# Recognition of pyridoxamine 5'-phosphate oxidase by a nanobody

The target was a pyridoxamine 5'-phosphate oxidase, and the binder was a nanobody (VHH) of 119 residues.

Target sequence: MASDDAWRFLEHTRFGRLALSVANEPDIFPINYLAHDGKLLIRTNPGTKLAELTINDTVAFEIDGLAENEAWSVVLKGTARVLESQTEIDAASELPLAPWLKTLKYTFVEITPSSVRGIRFELGTEPERF

Starting nanobody: EVQLVESGGGLVQAGGSLRLSCAASGFTFSSYPMYWYRQAPGKQRVVVASIAASGSTLYSNSVKGRFTISRDNAKNTVYLQMNSLKPEDTAVYYCARQTLTGGRLGYHWGQGTQVTVSS

In silico complex, binder last:
């Protein structure tokens, strides 16, 4: 799967799985995200593990699905940073993310991809065993 | 609450056309990708086409070139134009939106609309 095709799959989902590691302890959790301007944007509450990421923290992100007689998977690797400038926060707040209460403060995390890889494979019969 | 209501299914001869509609309510429709799935008799429900909030489209290989997904954000409606229908397109067609409830990924589904293509 070409990287342009893999990116189109990222535009067609709003939820995926984020993998990160803190103090060599890996964690995976589902997140709401937006693929925008070649990056992923995540809105989260302050104080979450995701909101505690430092600049250039390495992450992986995964989505997958089924089509007729096919499965596909997209894995993105990249670095996460918490948006700290008010200009960036204001711009992120204008994007079409899920509705949120205006009285809550949000943390935005941007993931800059270093690689985006996708596979498609046909669901088929396993080889016969002897 | 999220509601998705499909319509436009029916019986059609091979080579014919149908247009499915899905009326959506209970969420900010314009901000979500939308999907058409289908479930043929005895088979699993599988994605046929999707349309991003941006209008970008994706199709399964079995329908590419024959089916067209579109959306009208002013009417909160997603469409599936199905041309050059084949008997193997016979299925219940479902409109869907992704959801994340209690930390679990899933879908909101419509009730489905039957499409039957006779040879």
């Amino acid at each position: 799967m070409a990287s342009d095709d893999a990116w189109r799959f990222l535009e067609h989902t709003r939820f995926g799985r984020l993998a990160l590691s803190v103090a060599n302890e890996p964690d995976i959790f589902p997140i709401n995200y937006l693929a925008h301007d070649g990056k992923l944007l995540i809105r989260t509450n302050p104080g979450t593990k995701l909101a505690e990421l430092t600049i250039n923290d390495t992450v992986a992100f995964e989505i997958d699905g089924l089509a007729e007689n096919e499965a596909w998977s997209v894995v993105l690797k990249g670095t996460a940073r918490v948006l700290e400038s008010q200009t960036e926060i204001d711009a992120a707040s204008e994007l079409p993310l899920a509705p949120w209460l205006k009285t809550l403060k949000y943390t935005f995390v941007e993931i800059t991809p270093s690689s985006v890889r996708g596979i498609r494979f046909e669901l088929g019969t396993e080889p016969e065993r002897f | 609450e999220v509601q998705l209501v499909e319509s436009g299914g029916g019986l059609v001869q091979a080579g014919g056309s149908l247009r499915l509609s899905c009326a959506a309510s209970g969420f900010t429709f314009s901000s979500y990708p939308m999907y058409w799935y289908r479930q043929a008799p005895g088979k699993q429900r599988v994605v046929v086409a999707s349309i991003a909030a941006s209008g970008s489209t994706l199709y399964s290989n079995s329908v590419k070139g024959r089916f067209t997904i579109s959306r009208d954000n002013a009417k909160n409606t997603v469409y599936l134009q199905m041309n050059s229908l084949k008997p193997e397109d016979t299925a219940v067609y479902y409109c869907a939106r992704q959801t994340l409830t209690g930390g679990r990924l899933g879908y909101h589904w419509g009730q489905g609309t039957q499409v039957t293509v006779s040879s």

Residues are numbered sequentially along each chain, without an antibody numbering scheme.

The site ran from a target helix bearing Arg8, Phe9, Glu11 and His12, through a loop at Thr13 and Arg14, to a strand surface around Phe15 and Pro30. In the starting design, the nanobody's second binding loop, CDR2, lay against the helix. CDR1 followed the target from His12 to Phe15 and reached its Pro96, CDR3 covered the strand surface, and the framework met the target near Ala67 and Glu68.

All structures, and all verdicts on how a change affected binding, were computed rather than measured. Each trial placed a pair of mutations in the template, meaning the best design up to that point.

## The rim at Pro96 and the strand surface

The first trial combined Ser31Tyr with Leu105Gly and ranked about level with the template, which was retained. Tyr31 still rested on target Pro96, but the backbone hydrogen bond that Ser31 had made to target Arg14 disappeared. Leu105 had covered target Phe15 and Pro30, whereas glycine only grazed Phe15. Binder Gln98 and Leu100 also lost their packing on Phe15, although Leu100 reached target Ala98. The contacts did not explain why these losses cost so little.

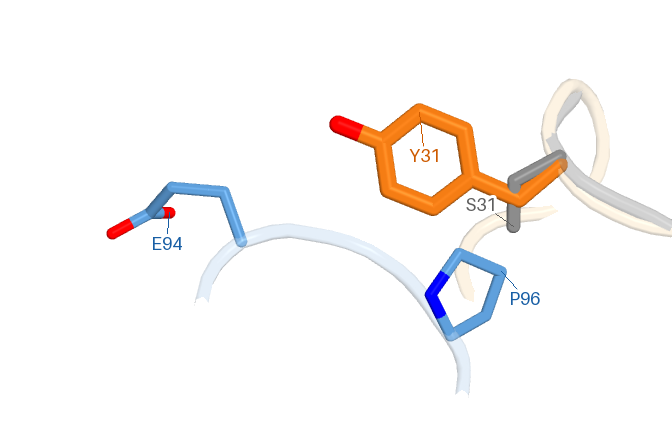
Ser31Tyr near target Glu94 and Pro96, with the old binder laid onto the new pose; in the close-ups the old side chain is gray, the new one orange and target residues blue. Here and below, any dashes link polar atoms that lie close in one sampled model; some don't hold up in repeat predictions, and the text doesn't count them.

## The helix around His12

Tyr32Ile with Ser56Lys was predicted to impair binding severely. Tyr32 had leaned on target Phe15, and Ser56 had hydrogen-bonded to target His12 through both backbone and side chain. The variant could not be placed reliably, so its contacts were unknown. A lysine near target Arg8 may have been repelled, but the missing aromatic ring could also have mattered.

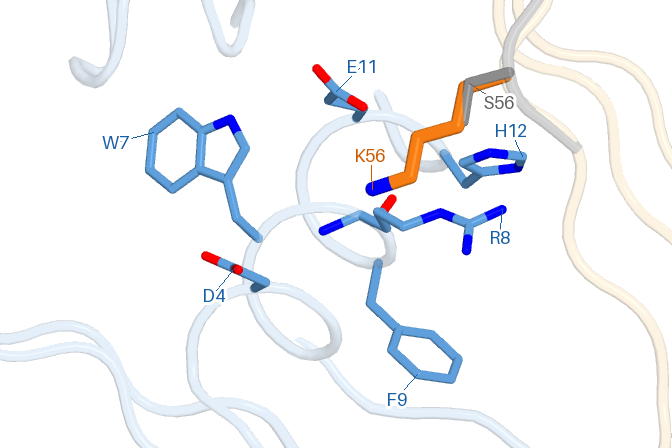
Ser56Lys near target Arg8, Glu11 and His12, with the variant laid onto the template's pose.

The pair Ser31Asn and Ala52Arg ranked far worse. In the template, Ser31 touched target Arg14 and Pro96, while the methyl group of Ala52 fitted against target Glu11 and His12. No dependable pose emerged for the variant. Since position 31 had already accommodated tyrosine, crowding of the helix by the long arginine seemed the likelier cause.

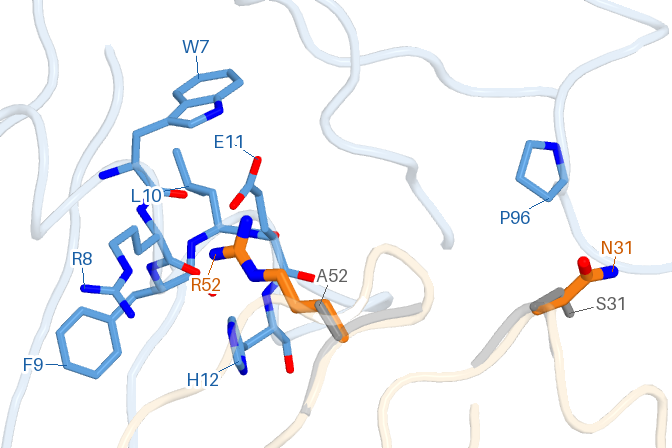
Ala52Arg and Ser31Asn, overlaid on the template's pose, with target Trp7 through His12 and Pro96.

With Pro33Thr and Ser56Gly, the modelled interaction became much weaker. The ring of Pro33 had nestled against target His12, Thr13 and Arg14, and the Ser56 hydroxyl had bonded to His12. The new binding geometry was uncertain. Both mutations allow more backbone freedom, so they may have loosened the loops around the histidine.

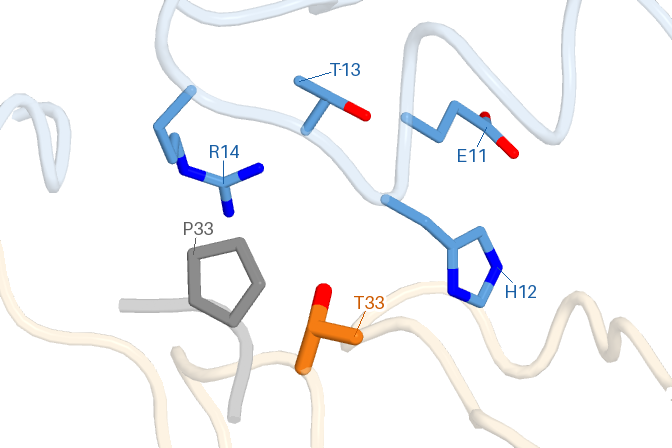
Pro33Thr beside target Glu11, His12, Thr13 and Arg14.

Ser50Gly and Leu58Tyr gave a design that was far inferior by the score. Ser50 had supplied another hydrogen bond to target His12, and Leu58 had lain across target Arg8, Phe9 and His12. Glycine has no hydroxyl to offer, and tyrosine may have been too bulky, though without a trustworthy pose neither explanation could be checked.

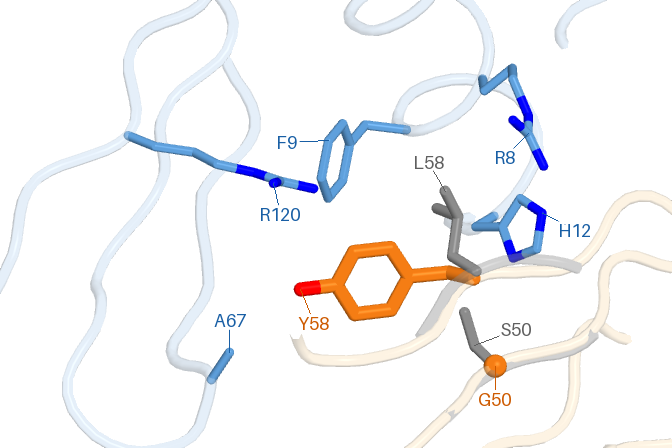
Leu58Tyr and Ser50Gly, superposed on the template's pose, near target Arg8, Phe9, His12, Ala67 and Arg120.

Tyr35Asn together with Ser56His was predicted to be very harmful. Tyr35 had hydrogen-bonded to the backbone of target His12, the residue also held by Ser56. The variant's placement remained unresolved. Asparagine was probably too short to stand in for tyrosine, and a histidine ring may have fitted poorly in the serine's space.

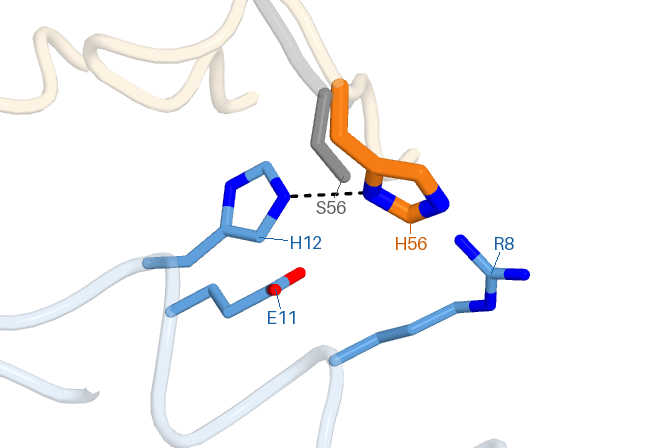
Ser56His beside target Arg8, Glu11 and His12.

Ser56Asp with Thr99Ser ranked better, and this design became the template. Asp56 preserved both hydrogen bonds to target His12 and added a salt bridge to target Arg8. A short carboxylate can accept a hydrogen bond while pairing with a neighbouring positive charge, which plausibly explained the gain. Binder residue 99 only brushed target Phe15 before and after, but its contribution was not tested separately.

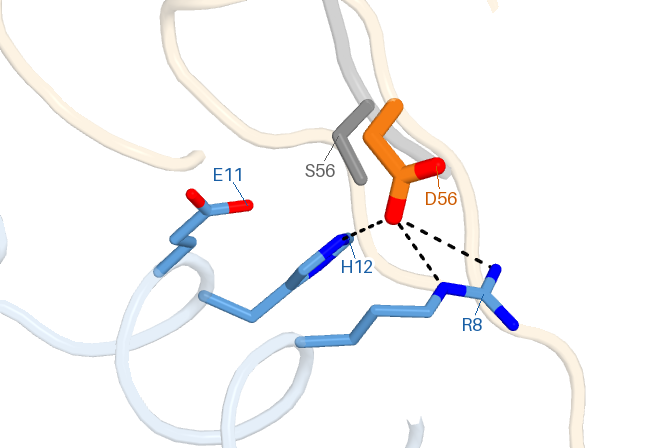
Ser56Asp with target Arg8, Glu11 and His12.

## The helix face and the adjoining strands

Leu58Met and Leu105Ile were predicted to improve binding, and both were carried forward. Met58 touched the same target residues as leucine had: Arg8, Phe9 and His12. Ile105 kept the template's contacts with target Phe15, Arg17 and Pro30 and added Gly16. Both mutations changed shape while preserving hydrophobic character, so a closer fit at either position could have been responsible.

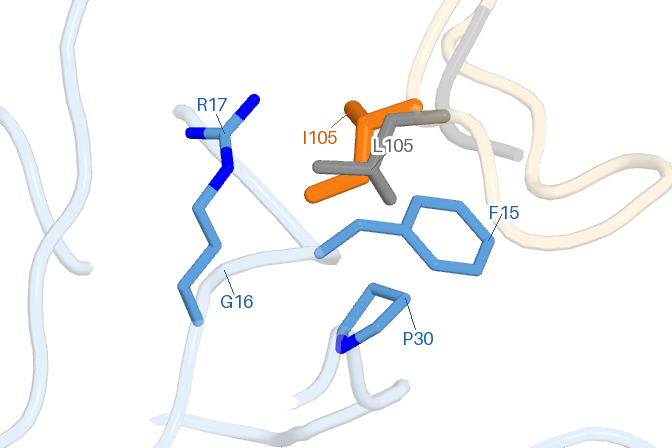
Leu105Ile against target Phe15, Gly16, Arg17 and Pro30.

Tyr35Asn, now paired with Asp56Arg, ranked far below the template. Asn35 made no lasting contact, forfeiting the tyrosine's bond to the target His12 backbone. Arg56 kept its backbone bond to His12 and formed a salt bridge with target Glu11, but it lost the side-chain hydrogen bond and put a positive charge beside target Arg8, the aspartate's former partner. The new bridge and a few contacts gained elsewhere apparently could not compensate.

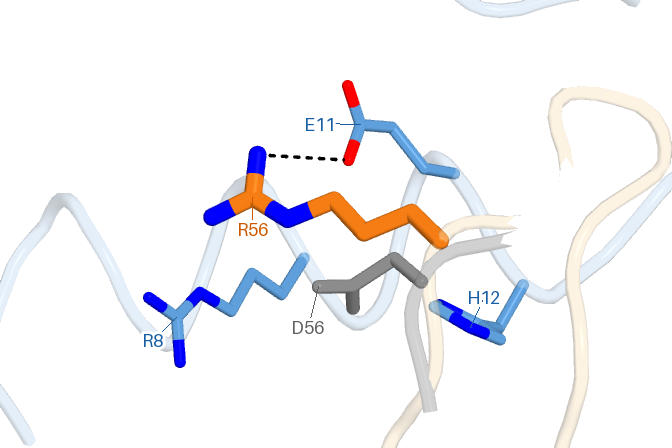
Asp56Arg among target Arg8, Glu11 and His12.

Introducing Tyr35Arg and Met58Arg greatly weakened the modelled interaction. This removed the tyrosine that bonded to target His12 and the methionine that lay over target Arg8, Phe9 and His12, and no credible pose was found. Two added positive charges may have been unwelcome near Arg8, particularly where a nonpolar side chain had sat.

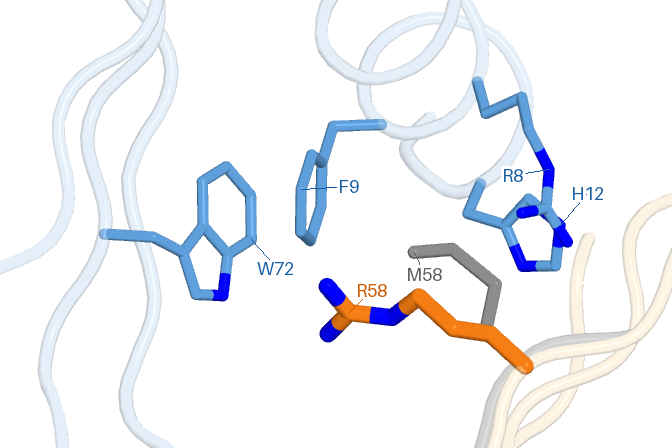
Met58Arg, laid onto the template's pose, with target Arg8, Phe9, His12 and Trp72.

## The edges of CDR2 and CDR3

The design carrying Ala53Ile and Arg104Ile was superior by the score and replaced the template. Neither original residue had made a persistent contact with the target. The larger Ile53 reached target Pro96, whose ring offers a nonpolar surface, while Ile104 still had no stable partner. The added packing was the visible explanation, although an indirect benefit from replacing the charged Arg104 remained possible.

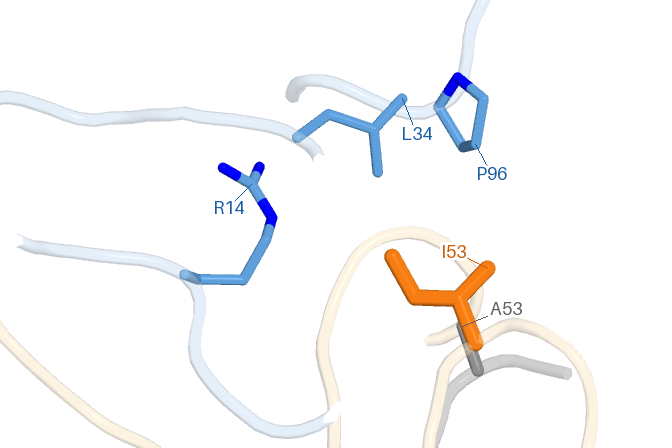
Ala53Ile near target Arg14, Leu34 and Pro96.

Asp56Tyr with Gly103Leu was predicted to impair binding and was not kept. Tyr56 retained only the backbone bond to target His12, giving up the side-chain bond and the salt bridge to target Arg8. Binder Thr57 also lost its backbone bond to Arg8, and binder Leu100 its contact with target Ile31. These losses seemed to outweigh both the firmer contact of Leu103 with target Pro30 and the removal of a negative charge near target Glu11.

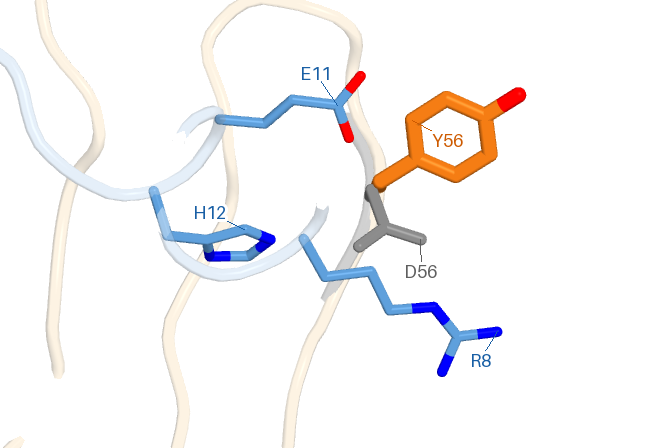
Asp56Tyr beside target Arg8, Glu11 and His12.

## The central stretch from His12 to Phe15

Gln98Glu and Ser99Thr together ranked worse than the template. Like glutamine, Glu98 lay against target Thr13 and Phe15 and bonded to the backbone of target Arg14, and residue 99 still only skimmed Phe15. The contacts therefore left the result unexplained. Partly burying a charge may have been costly, or serine may have suited position 99 better, which would also fit the earlier gain with Thr99Ser.

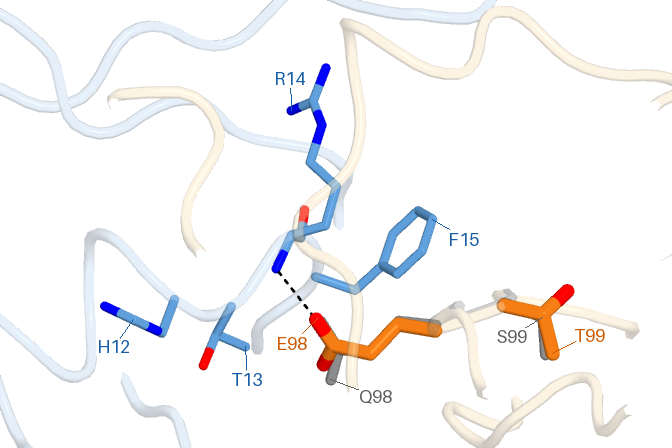
Gln98Glu and Ser99Thr alongside target His12, Thr13, Arg14 and Phe15.

For Tyr35Ala with Asp56Pro, the prediction was a large loss of binding. Both original side chains had hydrogen-bonded to target His12, and the aspartate had also paired with target Arg8. The variant could not be positioned with confidence. Neither new side chain can form such bonds, and proline may also have distorted CDR2.

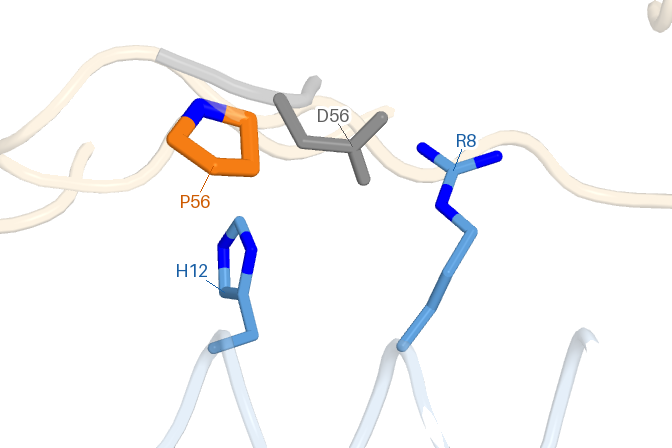
Asp56Pro next to target Arg8 and His12.

Ile51Tyr with Leu100Trp was far inferior by the score. Binder residue 51 made only marginal contact with target His12 in either form. Leu100 had covered target Phe15, Pro30 and Ile31; the tryptophan kept the first two but exchanged Ile31 for the target's own Trp100. Binder Gln98 lost its packing on target Thr13 and gained a bond to the Phe15 backbone. These modest shifts hardly accounted for so large a drop, though either bulky ring might have strained the binder.

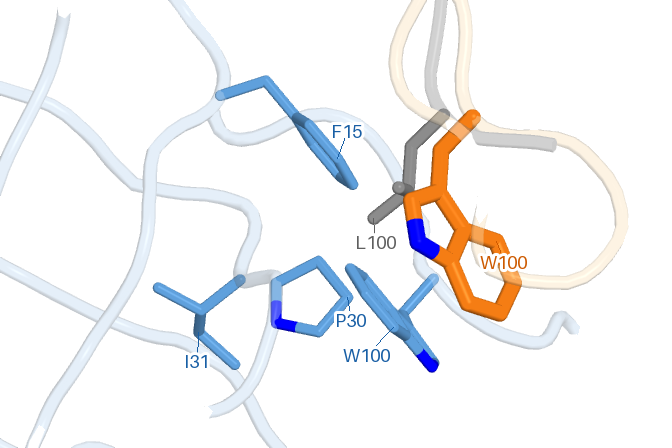
Binder Leu100Trp with target Phe15, Pro30, Ile31 and Trp100.

## The interface as a whole

The best design carried Ala53Ile, Ser56Asp, Leu58Met, Thr99Ser, Arg104Ile and Leu105Ile. It ranked far better than the start, and its interface was predicted with confidence.

Final nanobody: EVQLVESGGGLVQAGGSLRLSCAASGFTFSSYPMYWYRQAPGKQRVVVASIAISGDTMYSNSVKGRFTISRDNAKNTVYLQMNSLKPEDTAVYYCARQSLTGGIIGYHWGQGTQVTVSS

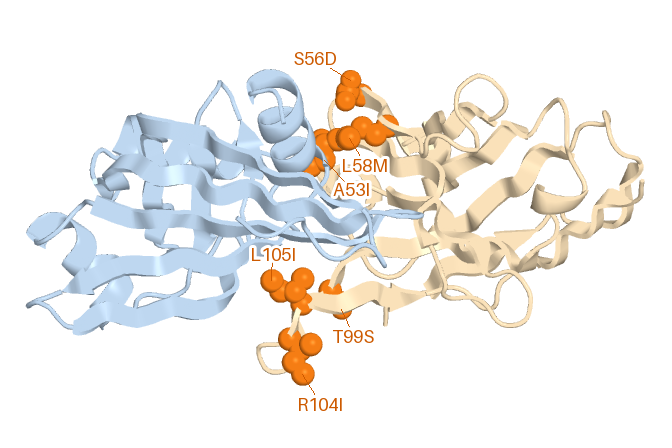
The whole final complex, with the target pale blue, the binder pale orange and side chains that differ from the start as orange spheres.

The predictions favored a binder that surrounded target His12 with hydrogen bonds from Tyr35, Ser50 and residue 56, and with compact neighbours at Pro33 and Ala52. Aspartate appeared best suited to position 56, where it also paired with target Arg8. Around this polar centre, the favored side chains were nonpolar and of moderate size: Met58 on the helix, Ile53 on target Pro96, and Leu100 and Ile105 over target Phe15 and Pro30. Neutral Gln98 held the target backbone, while the untested framework residues Arg38 and Ser62 engaged target Glu68.

The predictions disfavored designs that replaced Tyr35 or Pro33, removed the hydrogen-bonding side chain at binder position 50 or 56, placed positive charge at 52, 56 or 58, put an acid at 98, or introduced large rings at 51, 56, 58 or 100. Because mutations always came in pairs, each preference for a single position remained an inference.